Side Chains at the Interface of a Minibinder and a Phosphatase

The surface covered by the binder combines the target's N-terminal segment, several loops and parts of nearby helices, with hydrophobic side chains lying among charged ones. The target is a protein-serine/threonine phosphatase from Phlebobranchia, possibly a single domain of it, and the binder is a 70-residue protein with four helices.

Target sequence: NMNSIHEITPTLYLCGVAALQNKESVLNKRIGLIVNATIDLGNQSWNGKIDIVRVPVNDVPTAQLSPYFDKVADLLHKNCQNGTRCLVHCVAGVSRSATLCIVYLMKYHRMSLRDAHTHVKSRRPFIRPNAGFWKQLVEYEKKIYGRNSVKMVQSSIGLIPDVYVAETRNMVPFFGRSRR

Starting binder sequence: EKIKEKILKLFLKDNSYYSVLMYMVENNFDEKEVEKVYKIARKRLKEQKDYFQLFDLENLYRSYLKKIEQ

Modelled complex:
Amino acid sequence: NMNSIHEITPTLYLCGVAALQNKESVLNKRIGLIVNATIDLGNQSWNGKIDIVRVPVNDVPTAQLSPYFDKVADLLHKNCQNGTRCLVHCVAGVSRSATLCIVYLMKYHRMSLRDAHTHVKSRRPFIRPNAGFWKQLVEYEKKIYGRNSVKMVQSSIGLIPDVYVAETRNMVPFFGRSRR
Amino acid sequence: EKIKEKILKLFLKDNSYYSVLMYMVENNFDEKEVEKVYKIARKRLKEQKDYFQLFDLENLYRSYLKKIEQ
């Protein structure tokens, strides 16, 4: 449900802007840090009760989210070690913010990309990082672990992570290109 | 009502076409409004050649149509 805040770990939560409209829900979770992964969405007022950090990136495959991966993961870890509960959001809560949560799990919970994605998706079933963010996640996994659990593969709908290959088997072949 | 319209505008500004349709379906927007947004989204995603999101959009709309016919 897009109106929901989902618990990724006991100290880390994920949502979109629809859930932020219910300020009581956010306050009742005792959030001390919000990571706002949008360009245009202004910060909500929390009367100084919640620290806000911005990650101003569009949800498009060409956007560079990876420069923020370590910075955000380290910030989340520092706050979680202090007992501070953190909320990561973007507009829909399915791509930018989900990607940042996956990175945190990879770096500080020692999860492979595949396992981290499975975990976040088990908590918020409709997450769907864009294909560019998937490429950045694959590159990041190689950087920190020296190997990959997820590969980018060509498909009828473009370059996708191999976790989605089964979904595309029944798709009509990609014949939008003319034969010449 | 007005909150739903504000959220809808934010999703559209963000080019989150799959997500805006999902939000509208979950929040019981009228069938004609859902169809209108779907058609706009499909056109934009085809123009952008964003076939990854287009795949998700088509599956969502097809599932939606089946549900409202039951």
């Amino acid at each position: 449900n897009m109106n929901s805040i989902h618990e990724i770990t006991p100290t880390l939560y994920l949502c979109g802007v629809a859930a932020l409209q219910n300020k009581e829900s956010v306050l009742n979770k005792r959030i001390g840090l919000i990571v706002n992964a949008t360009i245009d969405l202004g910060n909500q007022s929390w009367n100084g009760k919640i620290d806000i950090v911005r990650v101003p990136v569009n949800d498009v495959p060409t956007a560079q989210l990876s420069p923020y991966f370590d910075k955000v993961a380290d910030l989340l870890h520092k706050n979680c070690q202090n007992g501070t509960r953190c909320l990561v959001h973007c507009v829909a809560g399915v791509s930018r913010s989900a990607t940042l949560c996956i990175v945190y799990l990879m770096k500080y919970h020692r999860m492979s990309l595949r396992d981290a994605h499975t975990h976040v998706k088990s908590r918020r079933p409709f997450i769907r990082p864009n294909a560019g963010f998937w490429k950045q996640l694959v590159e990041y996994e190689k950087k920190i672990y020296g190997r990959n659990s997820v590969k980018m593969v060509q498909s009828s709908i473009g370059l996708i992570p191999d976790v989605y290959v089964a979904e595309t088997r029944n798709m009509v072949p990609f014949f939008g290109r003319s034969r010449r | 009502e007005k909150i739903k319209e504000k959220i809808l505008k934010l999703f559209l500004k963000d080019n989150s076409y799959y997500s805006v349709l999902m939000y509208m379906v979950e929040n019981n927007f009228d069938e004609k409004e859902v169809e209108k947004v779907y058609k706009i989204a499909r056109k934009r995603l085809k123009e952008q050649k964003d076939y990854f999101q287009l795949f998700d959009l088509e599956n969502l709309y097809r599932s939606y149509l089946k549900k409202i016919e039951q």

None of these binders has been made or assayed, so every structure and outcome is a prediction. Each mutant is built from, and compared with, the best design so far, called the reference. Residues belong to the binder unless identified as the target's.

1. The first mutant carries Glu26→Gln, Phe55→Tyr and Asp56→Asn. Glu26 hydrogen-bonds to the backbone of target Met2, Phe55 lies against target Ile157, Glu167 and Met171, and Asp56 forms a salt bridge with target Arg128. The ranking is essentially unchanged, so the starting design remains the reference. Gln26 keeps the backbone bond, Tyr55 loses target Glu167, and Asn56 hydrogen-bonds to target Arg128. Neutral amides seem able to stand in for both acids.

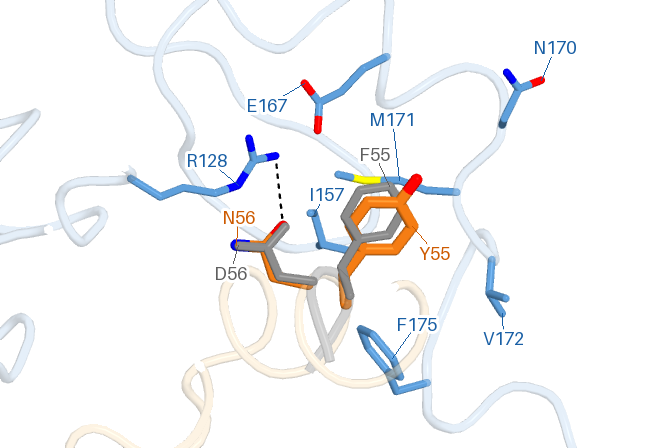
Phe55→Tyr and Asp56→Asn near target Arg128, Ile157, Glu167 and Met171, with old side chains gray, new ones orange and target residues blue. Only one of the repeated predictions is pictured each time, with dashes for its possible hydrogen bonds; the description keeps to bonds found in a majority of the models.

2. Next come Lys13→Glu, Asp14→Asn and Tyr51→Phe. Lys13 rests against target Asp40, Asp14 pairs with target Arg96, and Tyr51 touches target Ile157 and Phe174. This mutant ranks lower. Glu13 sets an acid beside target Asp40, Asn14 trades its salt bridge for hydrogen bonds to target Asp40 and Arg96, and Phe51 loses target Phe174. Charge repulsion is a plausible cost, though any of the three could contribute.

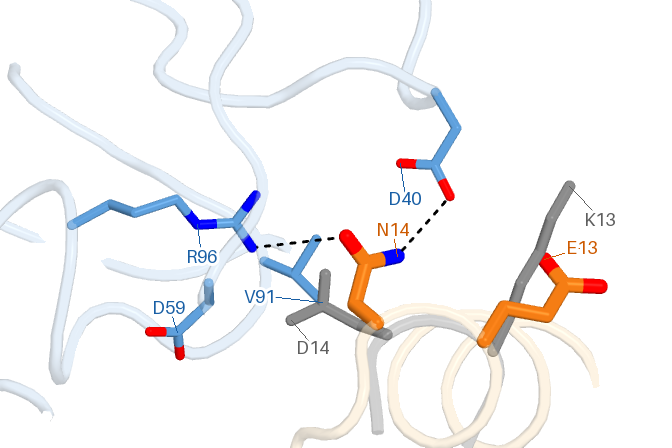
Asp14→Asn and Lys13→Glu beside target Asp40, Asp59, Val91 and Arg96.

3. Ser16→Thr and Ser19→Asp alter two marginal contacts: Ser16 grazes target Asp59, and Ser19 grazes target Met2, Ala92 and Val94. The modelled interface deteriorates sharply. Thr16 settles against target Asp59, while Asp19 meets target Ala92 and brings its own negative charge near that same aspartate. A carboxylate probably fits badly between nonpolar groups and another acid.

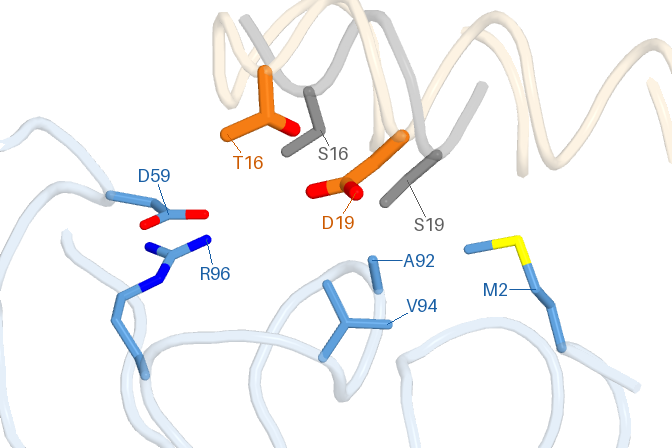
Ser19→Asp and Ser16→Thr with target Met2, Asp59, Ala92 and Val94.

4. Asp14→Met replaces the partner of target Arg96, and Met22→Glu replaces a side chain lying against target Met2 and Phe126. The result is a much poorer predicted binder. It cannot be placed reliably on the target, so there are no new contacts to interpret. Losing a salt bridge and putting charge against a hydrophobic patch are both possible causes.

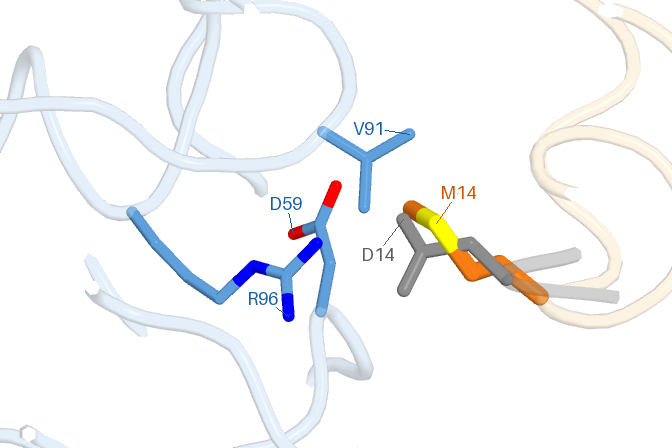
Asp14→Met with target Asp59, Val91 and Arg96.

5. This mutant combines Phe11→Arg, Asn27→Met and Asp56→Leu. Phe11 nestles among target Met2, Val17, Val91 and Ala92, Asn27 hydrogen-bonds to target Asn3, and Asp56 pairs with target Arg128. Together they are predicted to diminish binding greatly. The binder moves, Arg11 only brushes target Val91, Met27 has no lasting partner, and Leu56 lies against target Arg128 and Tyr164. Swapping an aromatic ring for a charge in a hydrophobic hollow is the likeliest damage, but two polar interactions disappear as well.

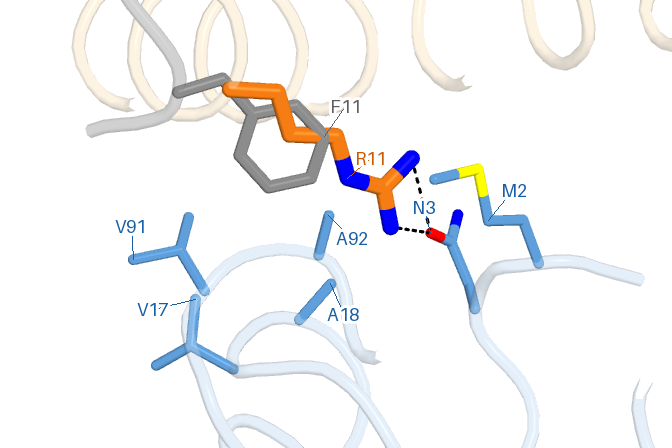
Phe11→Arg among target Met2, Val17, Val91 and Ala92.

6. Ile3→Met and Leu10→Ile both fall in the first helix, where Ile3 touches target Gln21 and Leu10 touches target Leu41. The mutant ranks higher and becomes the reference. Met3 retains target Gln21, while Ile10 reaches target Val17 and Val91 as well as Leu41. Elsewhere, Ser16 gains a hydrogen bond to target Asp59, and Glu58 meets target Phe174. Isoleucine's branching may suit this hydrophobic patch, although its effect is not separated from that of Met3.

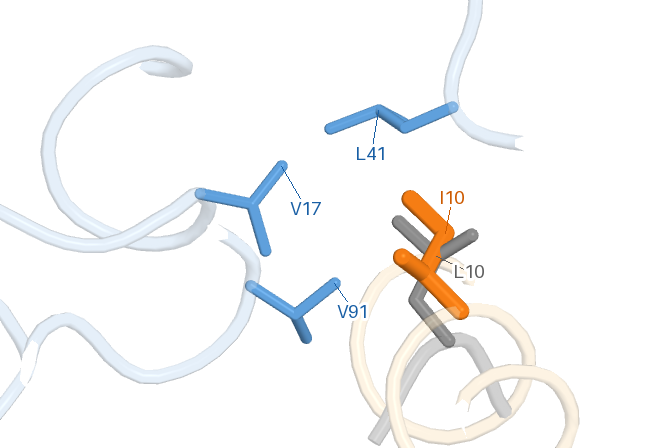
Leu10→Ile facing target Val17, Leu41 and Val91.

7. The replacements are Arg42→Met, Tyr51→Phe and Asp56→Glu. Arg42 skims target Arg177 and Ser178, Tyr51 touches target Ile157, and Asp56 is paired with target Arg128. The modelled interface deteriorates. Met42 leaves the target, but Phe51 and Glu56 keep their predecessors' partners. Neighbouring Phe52 gains target Ile157 and loses target Asn130 and Ala131. These small differences offer no clear explanation.

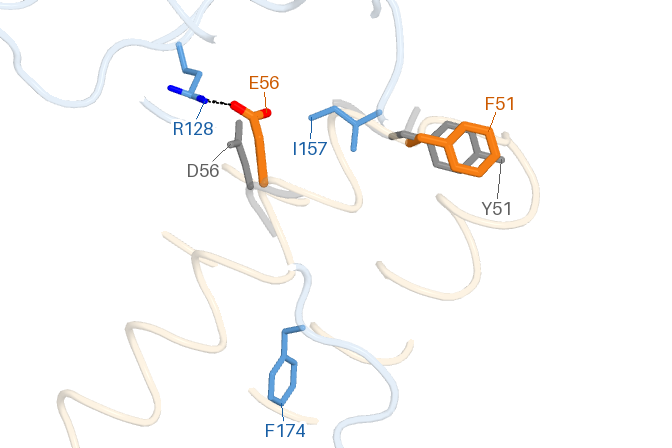
Asp56→Glu and Tyr51→Phe near target Arg128, Ile157 and Phe174.

8. Glu26→Lys and Tyr51→Arg introduce two positive charges. Glu26 touches target Asn1 and bonds to the backbone of target Met2, while Tyr51 rests on target Ile157. Predicted binding hardly changes, and the reference stays. Lys26 still touches target Met2 but loses the hydrogen bond. Arg51 keeps target Ile157 and bonds to the backbone of target Ser156. Either both sites are tolerant, or a gain offsets a loss.

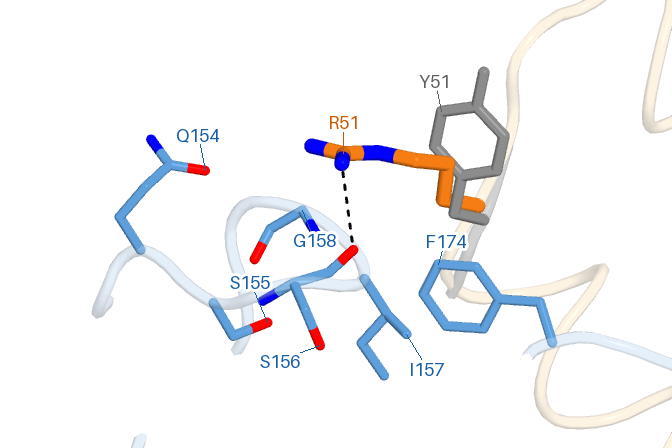
Tyr51→Arg alongside target Ser156, Ile157 and Phe174.

9. Tyr23→Glu and Asn59→Trp change residues with only faint contacts, Tyr23 to target Met2, Asn3 and Ala18, and Asn59 to target Met171. This mutant ranks far lower. Glu23 meets target Met2 and Trp59 meets target Met171, but the binder sits differently, and Glu26 loses its backbone hydrogen bond. Either a charge beside target Met2 or the bulk of tryptophan could upset the fit.

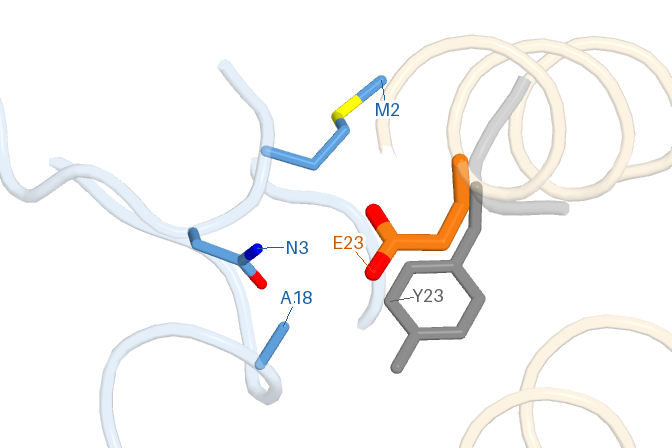
Tyr23→Glu near target Met2, Asn3 and Ala18.

10. In the mutant with Leu8→Val, Lys46→Ile and Arg62→Lys, only Lys46 starts with even a glancing contact, to target Gly176. The ranking holds level, and the reference is kept. None of the new side chains engages the target consistently, which probably explains the tolerance.

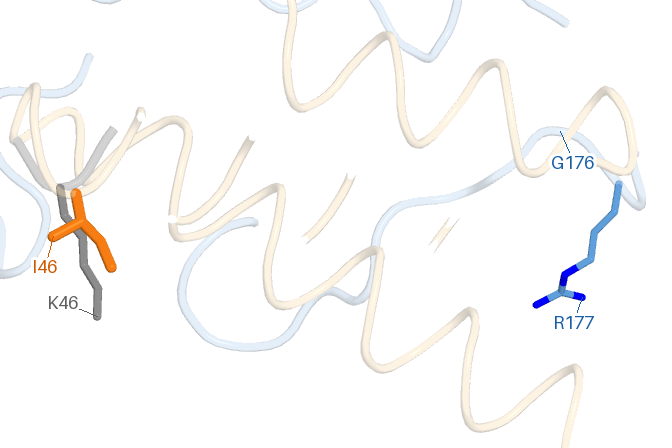
Lys46→Ile near target Gly176 and Arg177.

11. Ser19→Val comes with Lys46→His. Ser19 lightly touches target Met2, Ala92 and Val94, and Lys46 brushes target Gly176. The pair makes a poorer predicted binder. Val19 fits against target Ala92 and Val94, His46 finds no partner, and Glu26 and Glu58 lose target Asn1 and Phe174 respectively. Valine is poorly suited to helices and may disturb the local geometry, but the cause is uncertain.

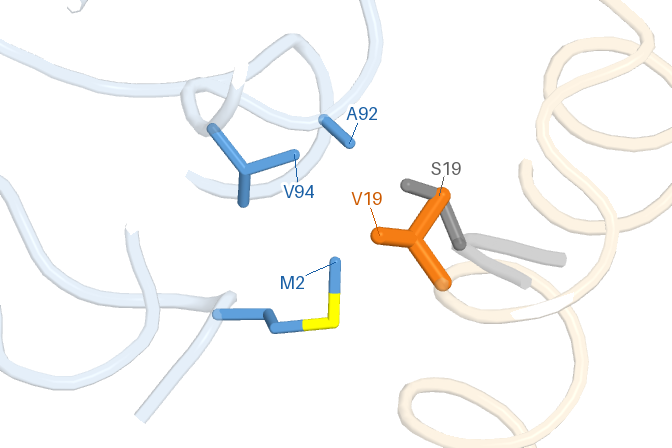
Ser19→Val beside target Met2, Ala92 and Val94.

12. Leu8→Val now joins Tyr51→Gly and Phe52→Met. Leu8 has no regular partner, Tyr51 touches target Ile157, and Phe52 lies among target Arg128, Asn130, Ala131, Ile160 and Tyr164. The modelled interface improves, and all three are carried forward. Val8 stays clear of the target, Gly51 just skims target Ile157 and Phe175, and Met52 contacts target Arg128, Ile157 and Tyr164. Since Val8 was part of a neutral mutant, the other two are the likelier source. Removing two adjacent rings may let the fourth helix settle more comfortably.

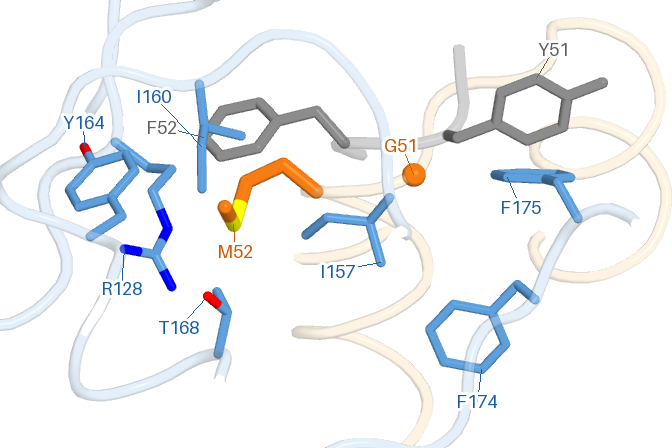
Phe52→Met and Tyr51→Gly with target Arg128, Ile157, Tyr164 and Phe175.

13. Met22→Gln changes the residue against target Met2 and Phe126, and Asp50→Ala changes a loop residue without a stable contact. The mutant ranks alongside the reference and is not adopted. Gln22 keeps both partners, and Ala50 has none. A neutral side chain of similar length appears sufficient at position 22, which suggests that charge may have mattered for Glu22 in mutant 4.

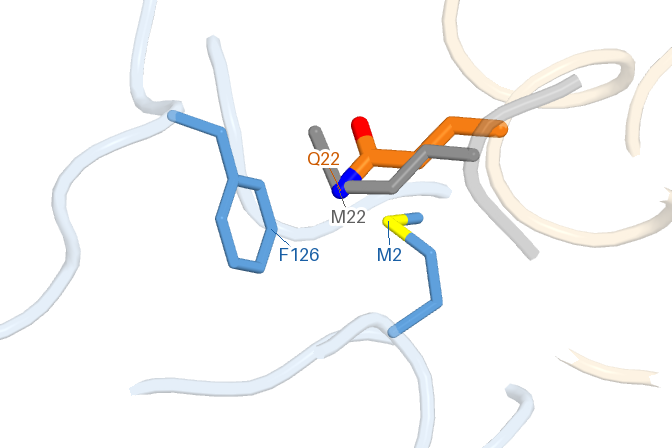
Met22→Gln against target Met2 and Phe126.

14. Here the replacements are Met3→Asn, Asp14→Tyr and Asp50→Leu. Met3 touches target Gln21, Asp14 pairs with target Arg96 close to target Asp59, and Asp50 is free. Predicted binding stays much as it was, as does the reference. Asn3 keeps target Gln21, and Leu50 reaches target Pro61. Tyr14 hydrogen-bonds to target Asp40 and covers target Leu41 and Val91, both of which Ile10 loses. The salt bridge thus seems dispensable when other contacts compensate.

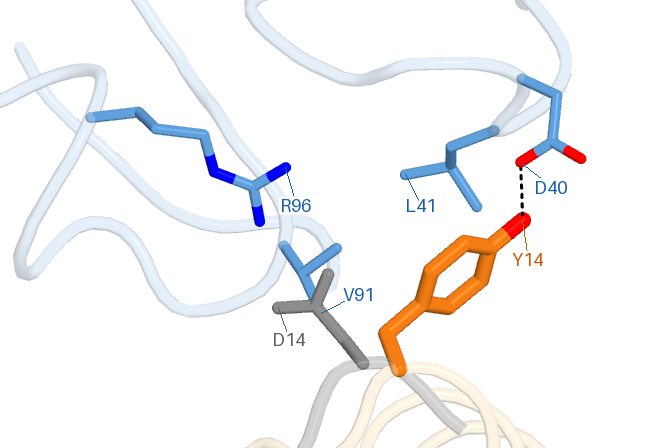
Asp14→Tyr among target Asp40, Leu41, Val91 and Arg96.

15. Glu26→Ile replaces the residue bonded to the backbone of target Met2, and Lys46→Arg replaces one now out of contact. The change is predicted to diminish binding. Ile26 touches target Met2 without the hydrogen bond, Arg46 remains unengaged, and Met52 exchanges target Arg128 for Asn130. Lys26 lost the same bond with no net penalty, so this site may simply prefer a long, polar side chain to a branched, nonpolar one.

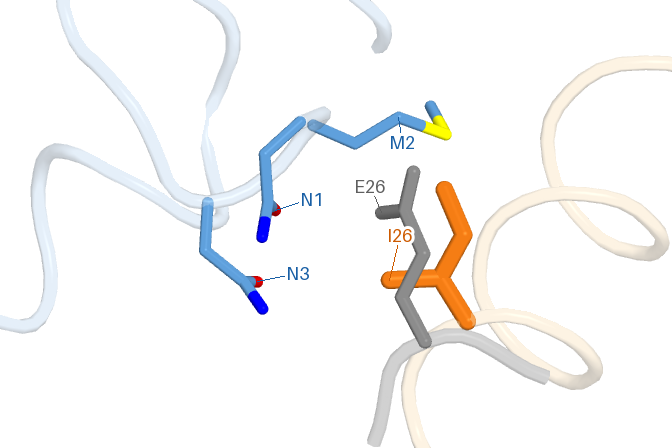
Glu26→Ile near target Asn1, Met2 and Asn3.

16. Tyr23→Phe removes the hydroxyl from a ring that now lies against target Met2 and Ala18, while Lys49→Val alters a loop residue with no persistent partner. The modelled interface is neither better nor worse, and the reference stands. Phe23 preserves both contacts, and Val49 makes none. The ring, rather than its hydroxyl, appears to do the work.

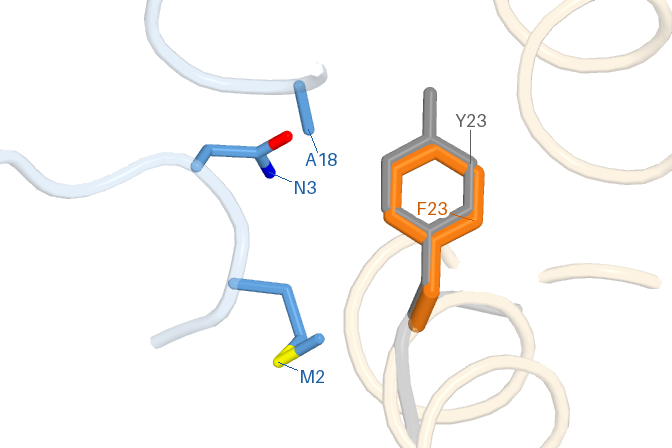
Tyr23→Phe with target Met2, Asn3 and Ala18.

17. Ile10→Met, Lys49→Val and Glu58→Val are combined. Ile10 sits against target Leu41 and Val91, Lys49 is free, and Glu58 touches target Phe174. The mutant is a far poorer predicted binder. The binder repositions, with Met10 touching only target Val17, Val49 and Val58 making no contact, and Met52 losing target Arg128. Val49 was just tolerated, so suspicion falls on the lost packing at position 10, position 58 or both.

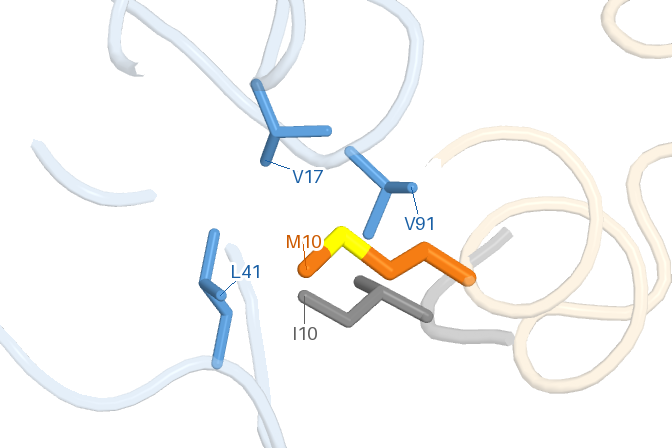
Ile10→Met near target Val17, Leu41 and Val91.

18. Ser16→Gln lies in the loop before the second helix, and Ser19→Pro near that helix's beginning. Both serines graze target Ala92, and Ser19 also brushes target Met2 and Val94. The pair is predicted to boost binding and becomes the reference. Gln16 hydrogen-bonds to target Asp59 and lies along target Val91 and Ala92, while Pro19 fits against target Met2 and Ala92. Glutamine probably benefits from its reach and neutral amide. Proline, unlike the aspartate or valine tried here, offers a nonpolar ring that can also stiffen the start of a helix.

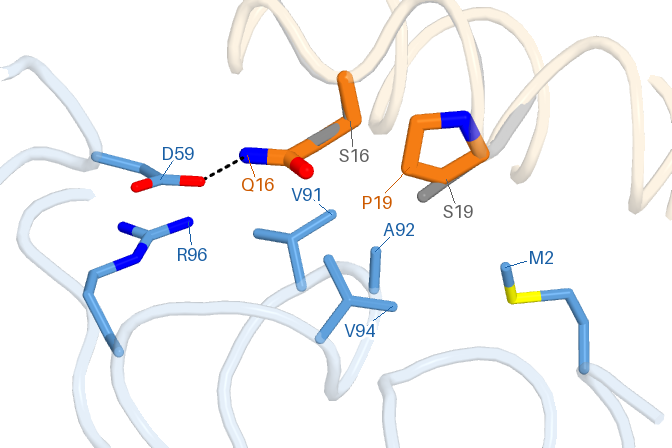
Ser16→Gln and Ser19→Pro with target Met2, Asp59, Val91 and Ala92.

This last mutant is the best design overall and ranks far above the start, with a confidently modelled interface. It carries Ile3→Met, Leu8→Val, Leu10→Ile, Ser16→Gln, Ser19→Pro, Tyr51→Gly and Phe52→Met.

Final binder sequence: EKMKEKIVKIFLKDNQYYPVLMYMVENNFDEKEVEKVYKIARKRLKEQKDGMQLFDLENLYRSYLKKIEQ

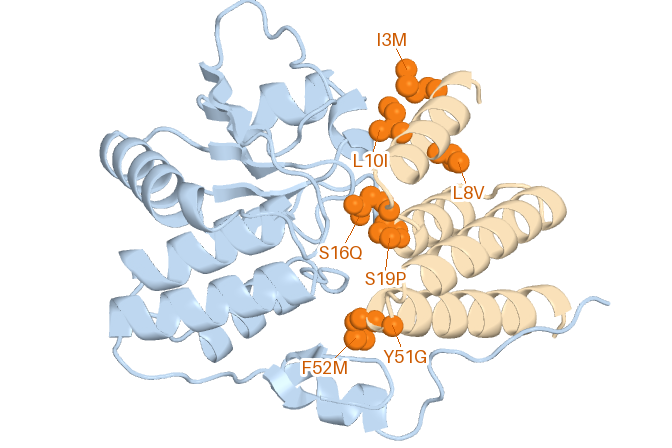
The final complex, with the target pale blue, the binder pale orange and side chains that differ from the start as orange spheres.

The predictions favor a binder that covers two regions of this target. In the first, target Met2, Val17, Ala18, Leu41, Val91 and Ala92 call for nonpolar partners: Ile7, a branched Ile10, an aromatic Phe11, a compact Pro19 and a ring at position 23. Position 22 accepts methionine or glutamine. Polar partners complete this region, with Gln16 at target Asp59, Asn27 at target Asn3, a long polar residue at position 26, and either Asp14 at target Arg96 or Tyr14 at target Asp40.

In the second region, the favored arrangement is Gly51 with a flexible Met52 against target Arg128, Ile157 and Tyr164. Leu54 covers target Phe174, an aromatic at position 55 covers target Met171, and aspartate or asparagine at position 56 faces target Arg128.

The predictions argue against acids at positions 13 and 19, near target Asp40 and Asp59, and against charges at positions 11, 22 and 23, on the hydrophobic surface around target Met2. Because every replacement came with others, these preferences are inferences from combinations.